# A minibinder for a Flavobacteriaceae lipocalin-like protein

A loop phenylalanine, lying beside a largely polar stretch of sheet, marks this site on a lipocalin-like domain-containing protein from Flavobacteriaceae. All structures and outcomes here are computed predictions, not experimental results.

Target sequence: MKKQKYILIAVLAMLGSLVQSCSSDDDSGAPASDTYIRFTIDGTDYDFGNIITAESLSITFNGNNGETIQDVGDTRISIYLPLDIVVGNHNIEGGAFGGDYKVSFTSEPMGFDFDFAHDGSINVTSVTEDYVEGTFTATIMSESEETITLVDGEFKAMPIE

Starting binder, 77 residues: MSYLDSLPKRQRNIIRLIVKIIRERAGKFKIRSSSGEPLSAEQIEWVMLNEALELAKDMGITAKEFLEGYRELKKEQ

Computed backbone of the complex, before any changes:
């Protein structure tokens, strides 16, 4: 039952997106902003700036440890929110038909490659015209069954508009 | 034998379809950098793989299957 709903939505999104033109050029008049995704793994702190926001099927906030703003680095995180963001705490549920609130993680040094958290939460604390802010925790298992937990997660990112 | 040829026909066809869709959507994606600097092709690709992986999972393709198939198709270009 749930799988058919998601399959139908995915098919409709594929068909509906063929007619849209999208510009990656919407930085007119927008200053550089103080955006970040921060978290701790095993006592090591990560603080990614220059967060990239993308919107299509969902909203994603994307951070990496690249040395330049054009680099993707070797450690990357994406926070997924539904298009209709609701302030409050939301559980992360794994699997292909899990909830709309997700975290994915990539790290060459740690052996993670677009691995999705199977447990945790995203707490959206503020949604304004300028920023979406919140906290999170995420437990992620690699394909080699190594597990990490991202604790003390914080994010601040710009909405598309 | 290539990785895609080792998959069942259904999975292989779905992966090829998703890759085609994300390539055709490259100019239709809404992307915003908080720095105001233009994004590199690598950054755009990374962000668009998020949508591809969501589609793959909804269609019963694992992240590993999709990413390995994607990397193979990228080499053929």
């Amino acid at each position: 039952m749930k799988k058919q709903k998601y399959i139908l939505i995915a098919v409709l999104a594929m068909l509906g997106s063929l007619v849209q033109s999208c510009s990656s050029d919407d930085d007119s008049g927008a200053p550089a902003s103080d955006t970040y995704i921060r978290f701790t793994i095993d006592g090591t702190d990560y603080d990614f700036g220059n967060i990239i926001t993308a919107e299509s099927l969902s909203i994603t906030f994307n951070g990496n440890n690249g040395e330049t703003i054009q680099d993707v680095g070797d450690t990357r995180i994406s926070i997924y929110l539904p298009l209709d963001i609701v302030v409050g705490n939301h559980n992360i549920e794994g699997g292909a038909f899990g909830g709309d609130y997700k975290v994915s993680f990539t790290s060459e040094p740690m052996g993670f490659d677009f691995d999705f958290a199977h447990d945790g939460s995203i707490n959206v604390t503020s949604v304004t015209e300028d920023y979406v802010e919140g906290t999170f925790t995420a437990t992620i298992m690699s394909e080699s069954e190594e597990t990490i937990t991202l604790v003390d997660g914080e994010f601040k990112a710009m909405p598309i508009e | 034998m290539s990785y895609l040829d080792s998959l069942p026909k259904r999975q292989r066809n779905i992966i090829r379809l998703i890759v085609k869709i994300i390539r055709e959507r490259a100019g239709k994606f809404k992307i915003r950098s908080s720095s105001g600097e233009p994004l590199s092709a690598e950054q755009i690709e990374w962000v668009m793989l998020n949508e591809a992986l969501e589609l793959a999972k909804d269609m019963g393709i694992t992240a590993k299957e999709f990413l390995e198939g994607y990397r193979e198709l990228k080499k053929e270009q």

The binder pairs a short strand with target Thr53 and Glu55, lays its second helix across the sheet, and meets the phenylalanine, target Phe114, with its second and third helices. Each step alters the parent, the best binder so far.

Step 1. Tryptophan 46 to phenylalanine changes a second-helix residue lying against target Asn62, Gly63, Asn64, Val72, Arg76 and Phe114. Taken on its own, the substitution is predicted to disfavor binding strongly, and it is dropped. The smaller ring reaches only Asn62 and Arg76, suggesting that this patch needs the breadth of an indole.

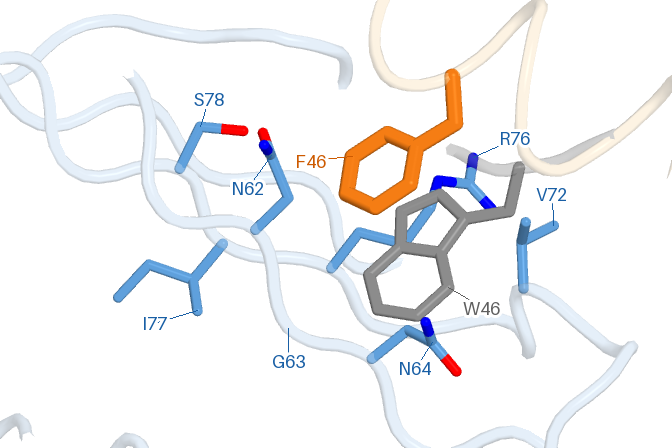
Tryptophan 46 (gray) to phenylalanine (orange), with target residues including Asn62, Val72 and Arg76 in blue. Dashes in these pictures mark polar contacts in a single prediction; the text follows the consensus of the predictions, so the two can differ.

Step 2. Glutamine 43 to valine replaces a second-helix residue that touches target Ile52, Gln70 and Val72 and hydrogen-bonds to the Ile69 backbone. Carrying valine, the design is predicted to bind more strongly and becomes the parent. Valine rests against target Gln70, Asp71 and Val72, and binder Ile31, Ser33 and Ser34 gain contacts. A compact nonpolar group may fit this target loop better than a flexible amide.

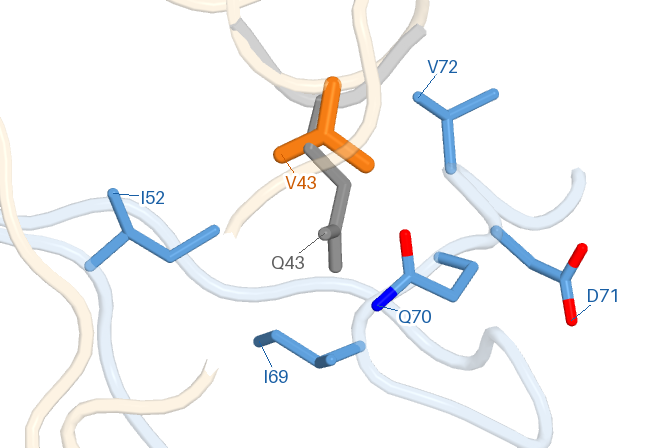
Glutamine 43 to valine, with target Ile52 and Ile69 through Val72.

Step 3. Lysine 57 to histidine, late in the second helix, alters a residue that touches target Phe114, bonds to the Asp113 backbone and pairs with Asp115. If the binder takes it on, predicted engagement is greatly enhanced, so it is kept. The binder shifts, setting histidine against target Lys102 and Phe116, while binder Leu53 reaches Phe116 and binder Glu54 bonds to target Ser58. Both the ring contacts and the reseating probably contribute.

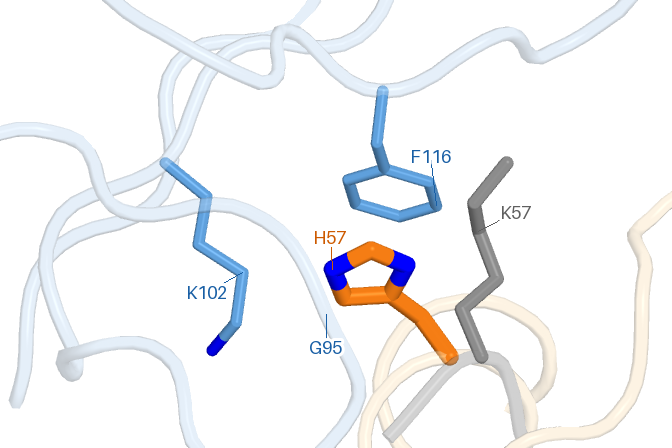
Lysine 57 to histidine, with target Lys102 and Phe116, the old binder overlaid on the new pose.

Step 4. Lysine 30 to arginine affects a strand residue that touches target Ile160 and pairs backbones with Glu55. If we introduce it, we expect steady binding, and the parent stays. Both contacts survive a change of pose, as suits a pairing made through the main chain.

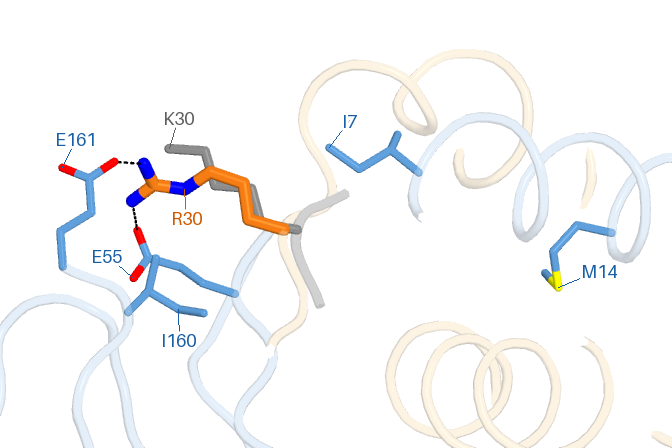
Lysine 30 to arginine, with target Glu55 and Ile160.

Step 5. Lysine 64 to arginine changes a third-helix residue resting against target Glu143. Alone, it appears binding-neutral in the prediction and is not kept. Arginine adds a salt bridge to Glu143, but the binder moves and its Leu49 leaves target Phe114, perhaps cancelling any gain.

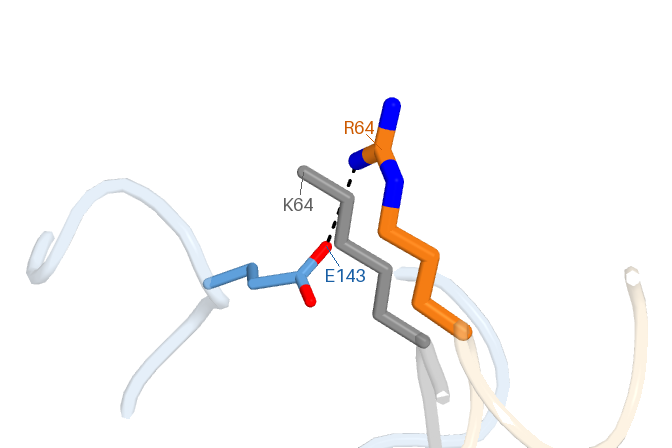
Lysine 64 to arginine, with target Glu143.

Step 6. Serine 35 to isoleucine, glutamate 51 to tyrosine and leucine 53 to valine come together. The loop serine grazes target Asn50 and Ile69; on the second helix, the glutamate bonds to target Ser56 and the Leu57 backbone, and the leucine meets Phe114 and Phe116. Carrying all three, the binder is predicted to be weaker than the parent, which stays. In a shifted pose, isoleucine settles against its neighbors, tyrosine spreads between target Ala54 and Thr60, and valine keeps both rings. The contacts do not explain the loss, though valine's low helix propensity might.

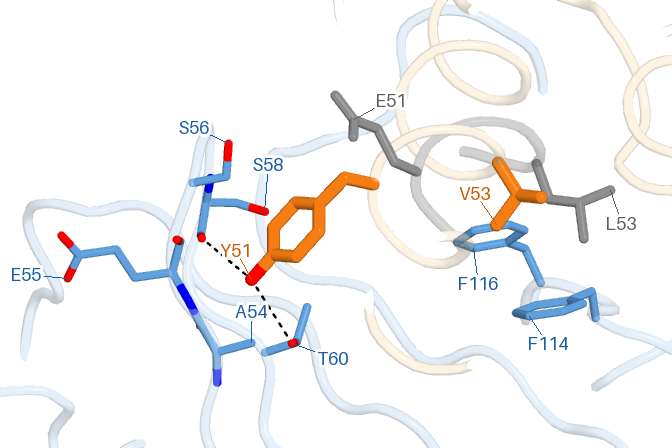
Glutamate 51 to tyrosine and leucine 53 to valine, with target Ser56, Thr60, Phe114 and Phe116.

Step 7. Serine 34 to glutamate accompanies valine 47 to leucine and asparagine 50 to alanine. The loop serine contacts target Ser33, Thr35, Ile51 and Met158; on the second helix, the valine touches target Asn62, and the asparagine bonds to Asn62, Ser78 and Tyr80. If the binder takes on all three, modelled engagement is enhanced, giving a new parent. Glutamate bonds to the backbone of target Asp34 and Thr35 despite the nearby like charge, leucine adds target Ile52, and alanine stays against Tyr80. Fuller packing and fewer polar groups to desolvate on the helix may help, but no single substitution can be credited.

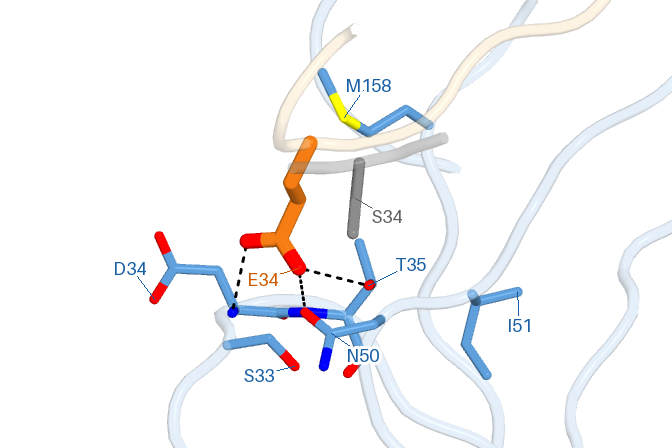
Serine 34 to glutamate, with target Ser33, Asp34, Thr35 and Met158.

Step 8. Alanine 63 to tryptophan enlarges a third-helix residue touching target Phe114. By itself, it is predicted to disfavor binding and is discarded. The indole adds target Ala96, Phe97 and Phe116, but binder Trp46 loses Phe114, and binder Arg25 and Ala50 also give up interactions. The bulk seems to disturb the existing fit.

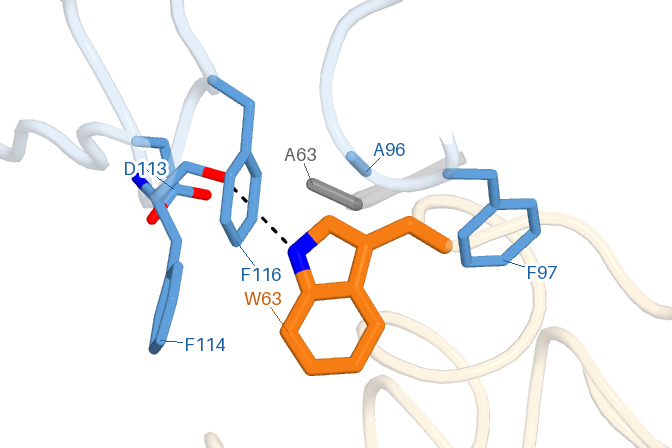
Alanine 63 to tryptophan, with target Ala96, Phe97, Phe114 and Phe116.

Step 9. Alanine 63 to proline alters the same neighbor of target Phe114. Carrying proline, the binder is predicted to be no different from the parent, which stays. The contact persists, so a compact residue apparently suffices.

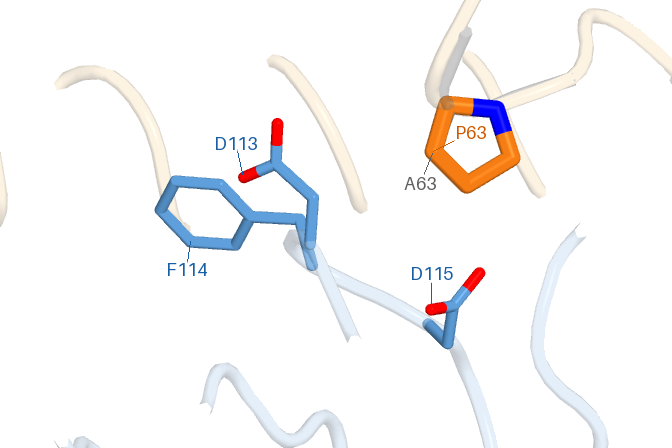
Alanine 63 to proline, overlaid, with target Asp113, Phe114 and Asp115.

Step 10. Lysine 64 to arginine, beside target Glu143, returns in the current parent. On introducing it, we see steady predicted binding, and lysine remains. Arginine touches Glu143 without a salt bridge, seemingly offering nothing beyond lysine.

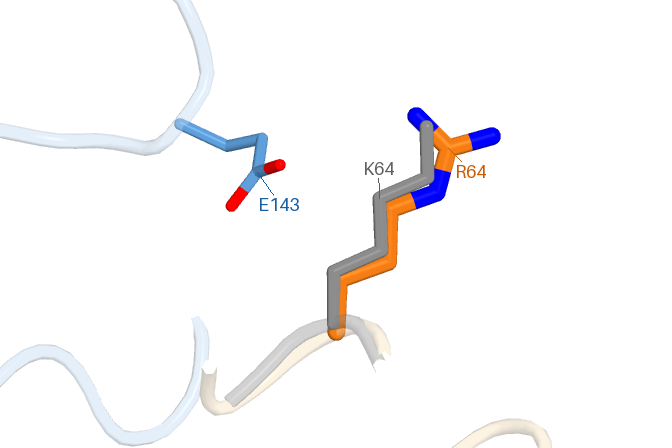
Lysine 64 to arginine, overlaid, with target Glu143.

Step 11. Glutamate 34 to alanine, glutamate 51 to lysine and leucine 53 to glycine are combined. The old residues contact, respectively, target Ser33 through Thr35 and Met158, Ser56 and Leu57, and Phe114 and Phe116. Taken together, the substitutions are predicted to disfavor binding and are dropped. The binder moves: alanine touches only target Ala32, lysine bonds to Ser58, and glycine scarcely reaches Phe116. Lost hydrogen bonds, lost ring cover and a more flexible helix could each contribute.

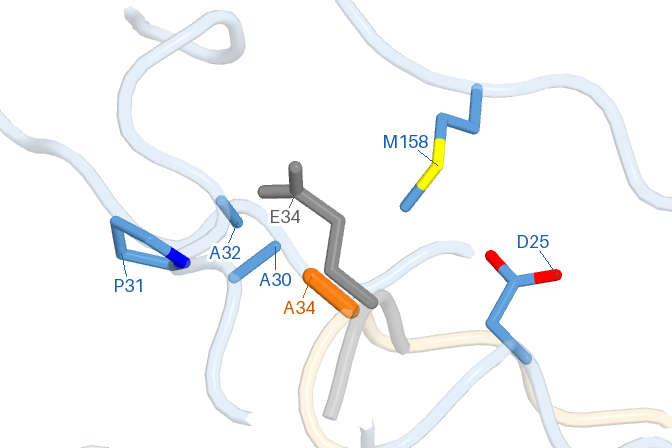
Glutamate 34 to alanine, overlaid, with target Ala32 and Met158.

Step 12. Arginine 25 to phenylalanine joins glutamate 34 to aspartate and tryptophan 46 to alanine. The first-helix arginine contacts target Ser56 and Leu57, the glutamate holds Ser33 through Thr35, and the tryptophan covers the Asn62 patch. So altered, the binder is predicted to be far weaker than the parent, which stays. In the shifted pose, phenylalanine loses the Ser56 bond, aspartate keeps most contacts, and alanine all but vacates the patch. Step 1 makes the missing indole the likeliest cause.

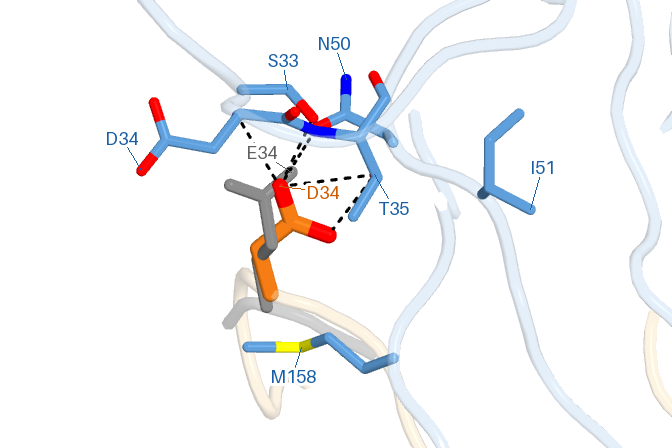
Glutamate 34 to aspartate, with target Ser33, Thr35 and Met158.

Step 13. Leucine 39 to asparagine changes a loop residue lying against target Ile52 and Ile69. If the binder adopts it, engagement is expected to be preserved; the parent stays. Hydrogen bonds to target Gln70 apparently compensate for the lost nonpolar contact.

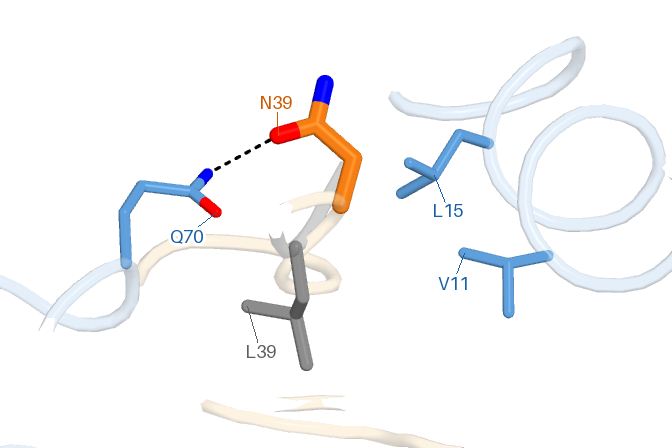
Leucine 39 to asparagine, overlaid, with target Val11, Leu15 and Gln70.

Step 14. Lysine 30 to arginine recurs, with lysine still contacting target Glu55 and Ile160. If we introduce it, computed binding again holds steady, and it is not kept. Arginine makes the same contacts, so the two seem interchangeable here.

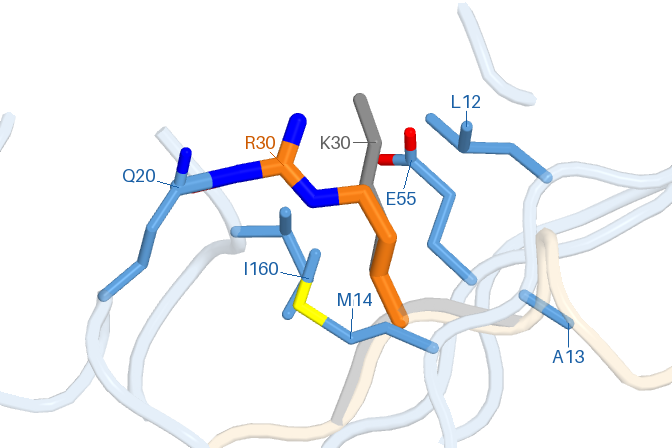
Lysine 30 to arginine, overlaid, with target Glu55 and Ile160.

Step 15. Arginine 25 to proline, glutamate 34 to lysine and threonine 62 to isoleucine arrive together. The arginine holds target Ser56 and Leu57, the glutamate holds Ser33 through Thr35, and the loop threonine skims Glu143. As a set, they are predicted to disfavor binding strongly and are discarded. The binder shifts, proline loses both partners, lysine touches target Ala32 and Met158 without hydrogen bonds, and isoleucine stays peripheral. The lost bonds and a proline-distorted helix are plausible causes.

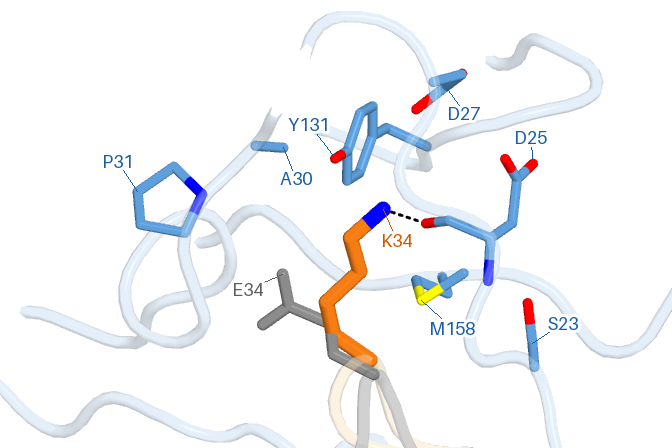
Glutamate 34 to lysine, overlaid, with target Asp25, Asp27 and Met158.

Step 16. Glutamate 54 to aspartate shortens a second-helix residue that bonds to target Ser58, touches Tyr80 and forms a salt bridge with Lys102. Carrying aspartate, the binder is predicted to match the parent, which stays. All three partners remain, suggesting that the carboxylate matters more than its reach.

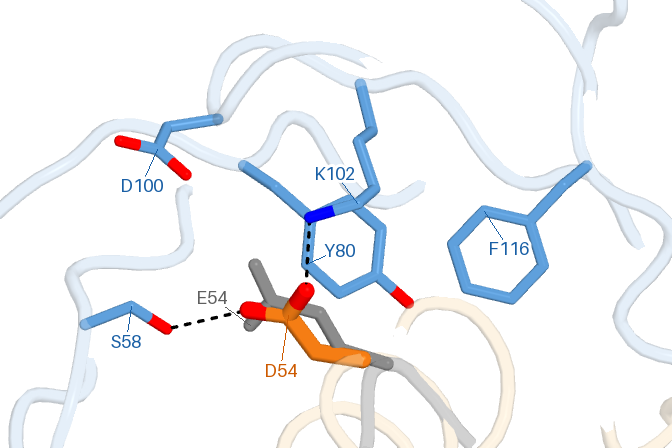
Glutamate 54 to aspartate, with target Ser58, Tyr80 and Lys102.

Step 17. Arginine 32 to serine trims a strand residue that pairs backbones with target Thr53 and runs from Met158 to a salt bridge with Glu161. If the binder takes it on, modelled engagement is preserved; arginine is retained. Serine keeps only the bonds to the target's Thr53 and Pro159 backbones, which may be what counts here.

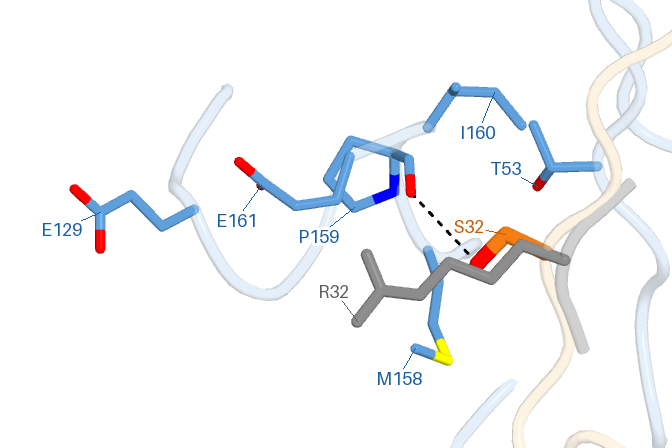
Arginine 32 to serine, with target Thr53 and Met158 through Glu161.

Step 18. Lysine 64 to threonine removes the charge beside target Glu143. If we introduce it, we expect steady binding, and the parent stays. Threonine hydrogen-bonds to Glu143 while binder Arg71 loses its salt bridge to target Asp113, suggesting that these charges contribute little.

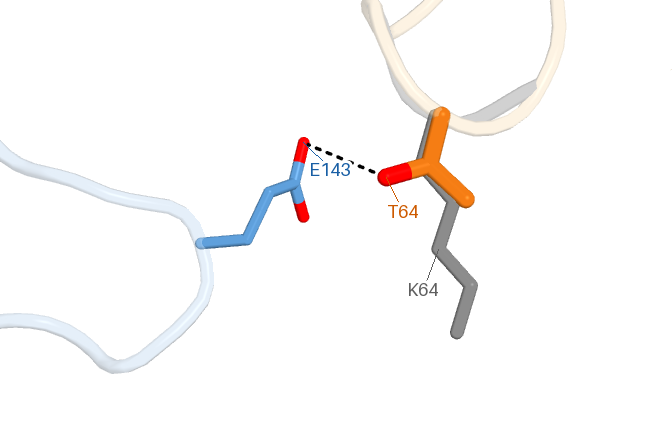
Lysine 64 to threonine, overlaid, with target Glu143.

The best design is the parent formed in step 7, carrying Glu34, Val43, Leu47, Ala50 and His57. It is predicted to bind far better than the start, with a confidently modelled interface.

Final sequence: MSYLDSLPKRQRNIIRLIVKIIRERAGKFKIRSESGEPLSAEVIEWLMLAEALELAHDMGITAKEFLEGYRELKKEQ

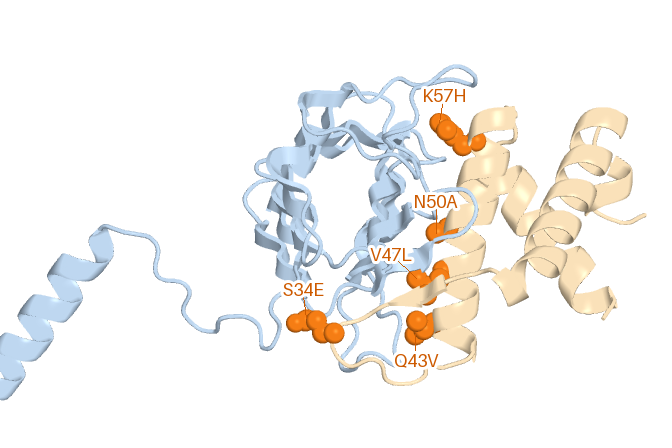
The final complex, with the target pale blue, the binder pale orange and side chains that differ from the start as orange spheres.

The predictions favor an interface carried by the binder's second helix. The clearest preferences are a broad tryptophan at 46 over the target's Asn62 patch, histidine at 57 against target Lys102 and Phe116, and compact valine at 43 beside target Gln70. Binder Glu34, Leu47 and Ala50 are favored as a group. Either acid serves at 54, and a small residue suits 63, next to target Phe114.

The binder's strand appears to rely on backbone pairing at 30 and 32, and positions 39 and 64 tolerate the substitutions tried. The predictions argue against shrinking 46 or placing tryptophan at 63. On evidence from combined substitutions only, they also discourage proline at 25, alanine or lysine at 34, and replacing binder Glu51 and Leu53.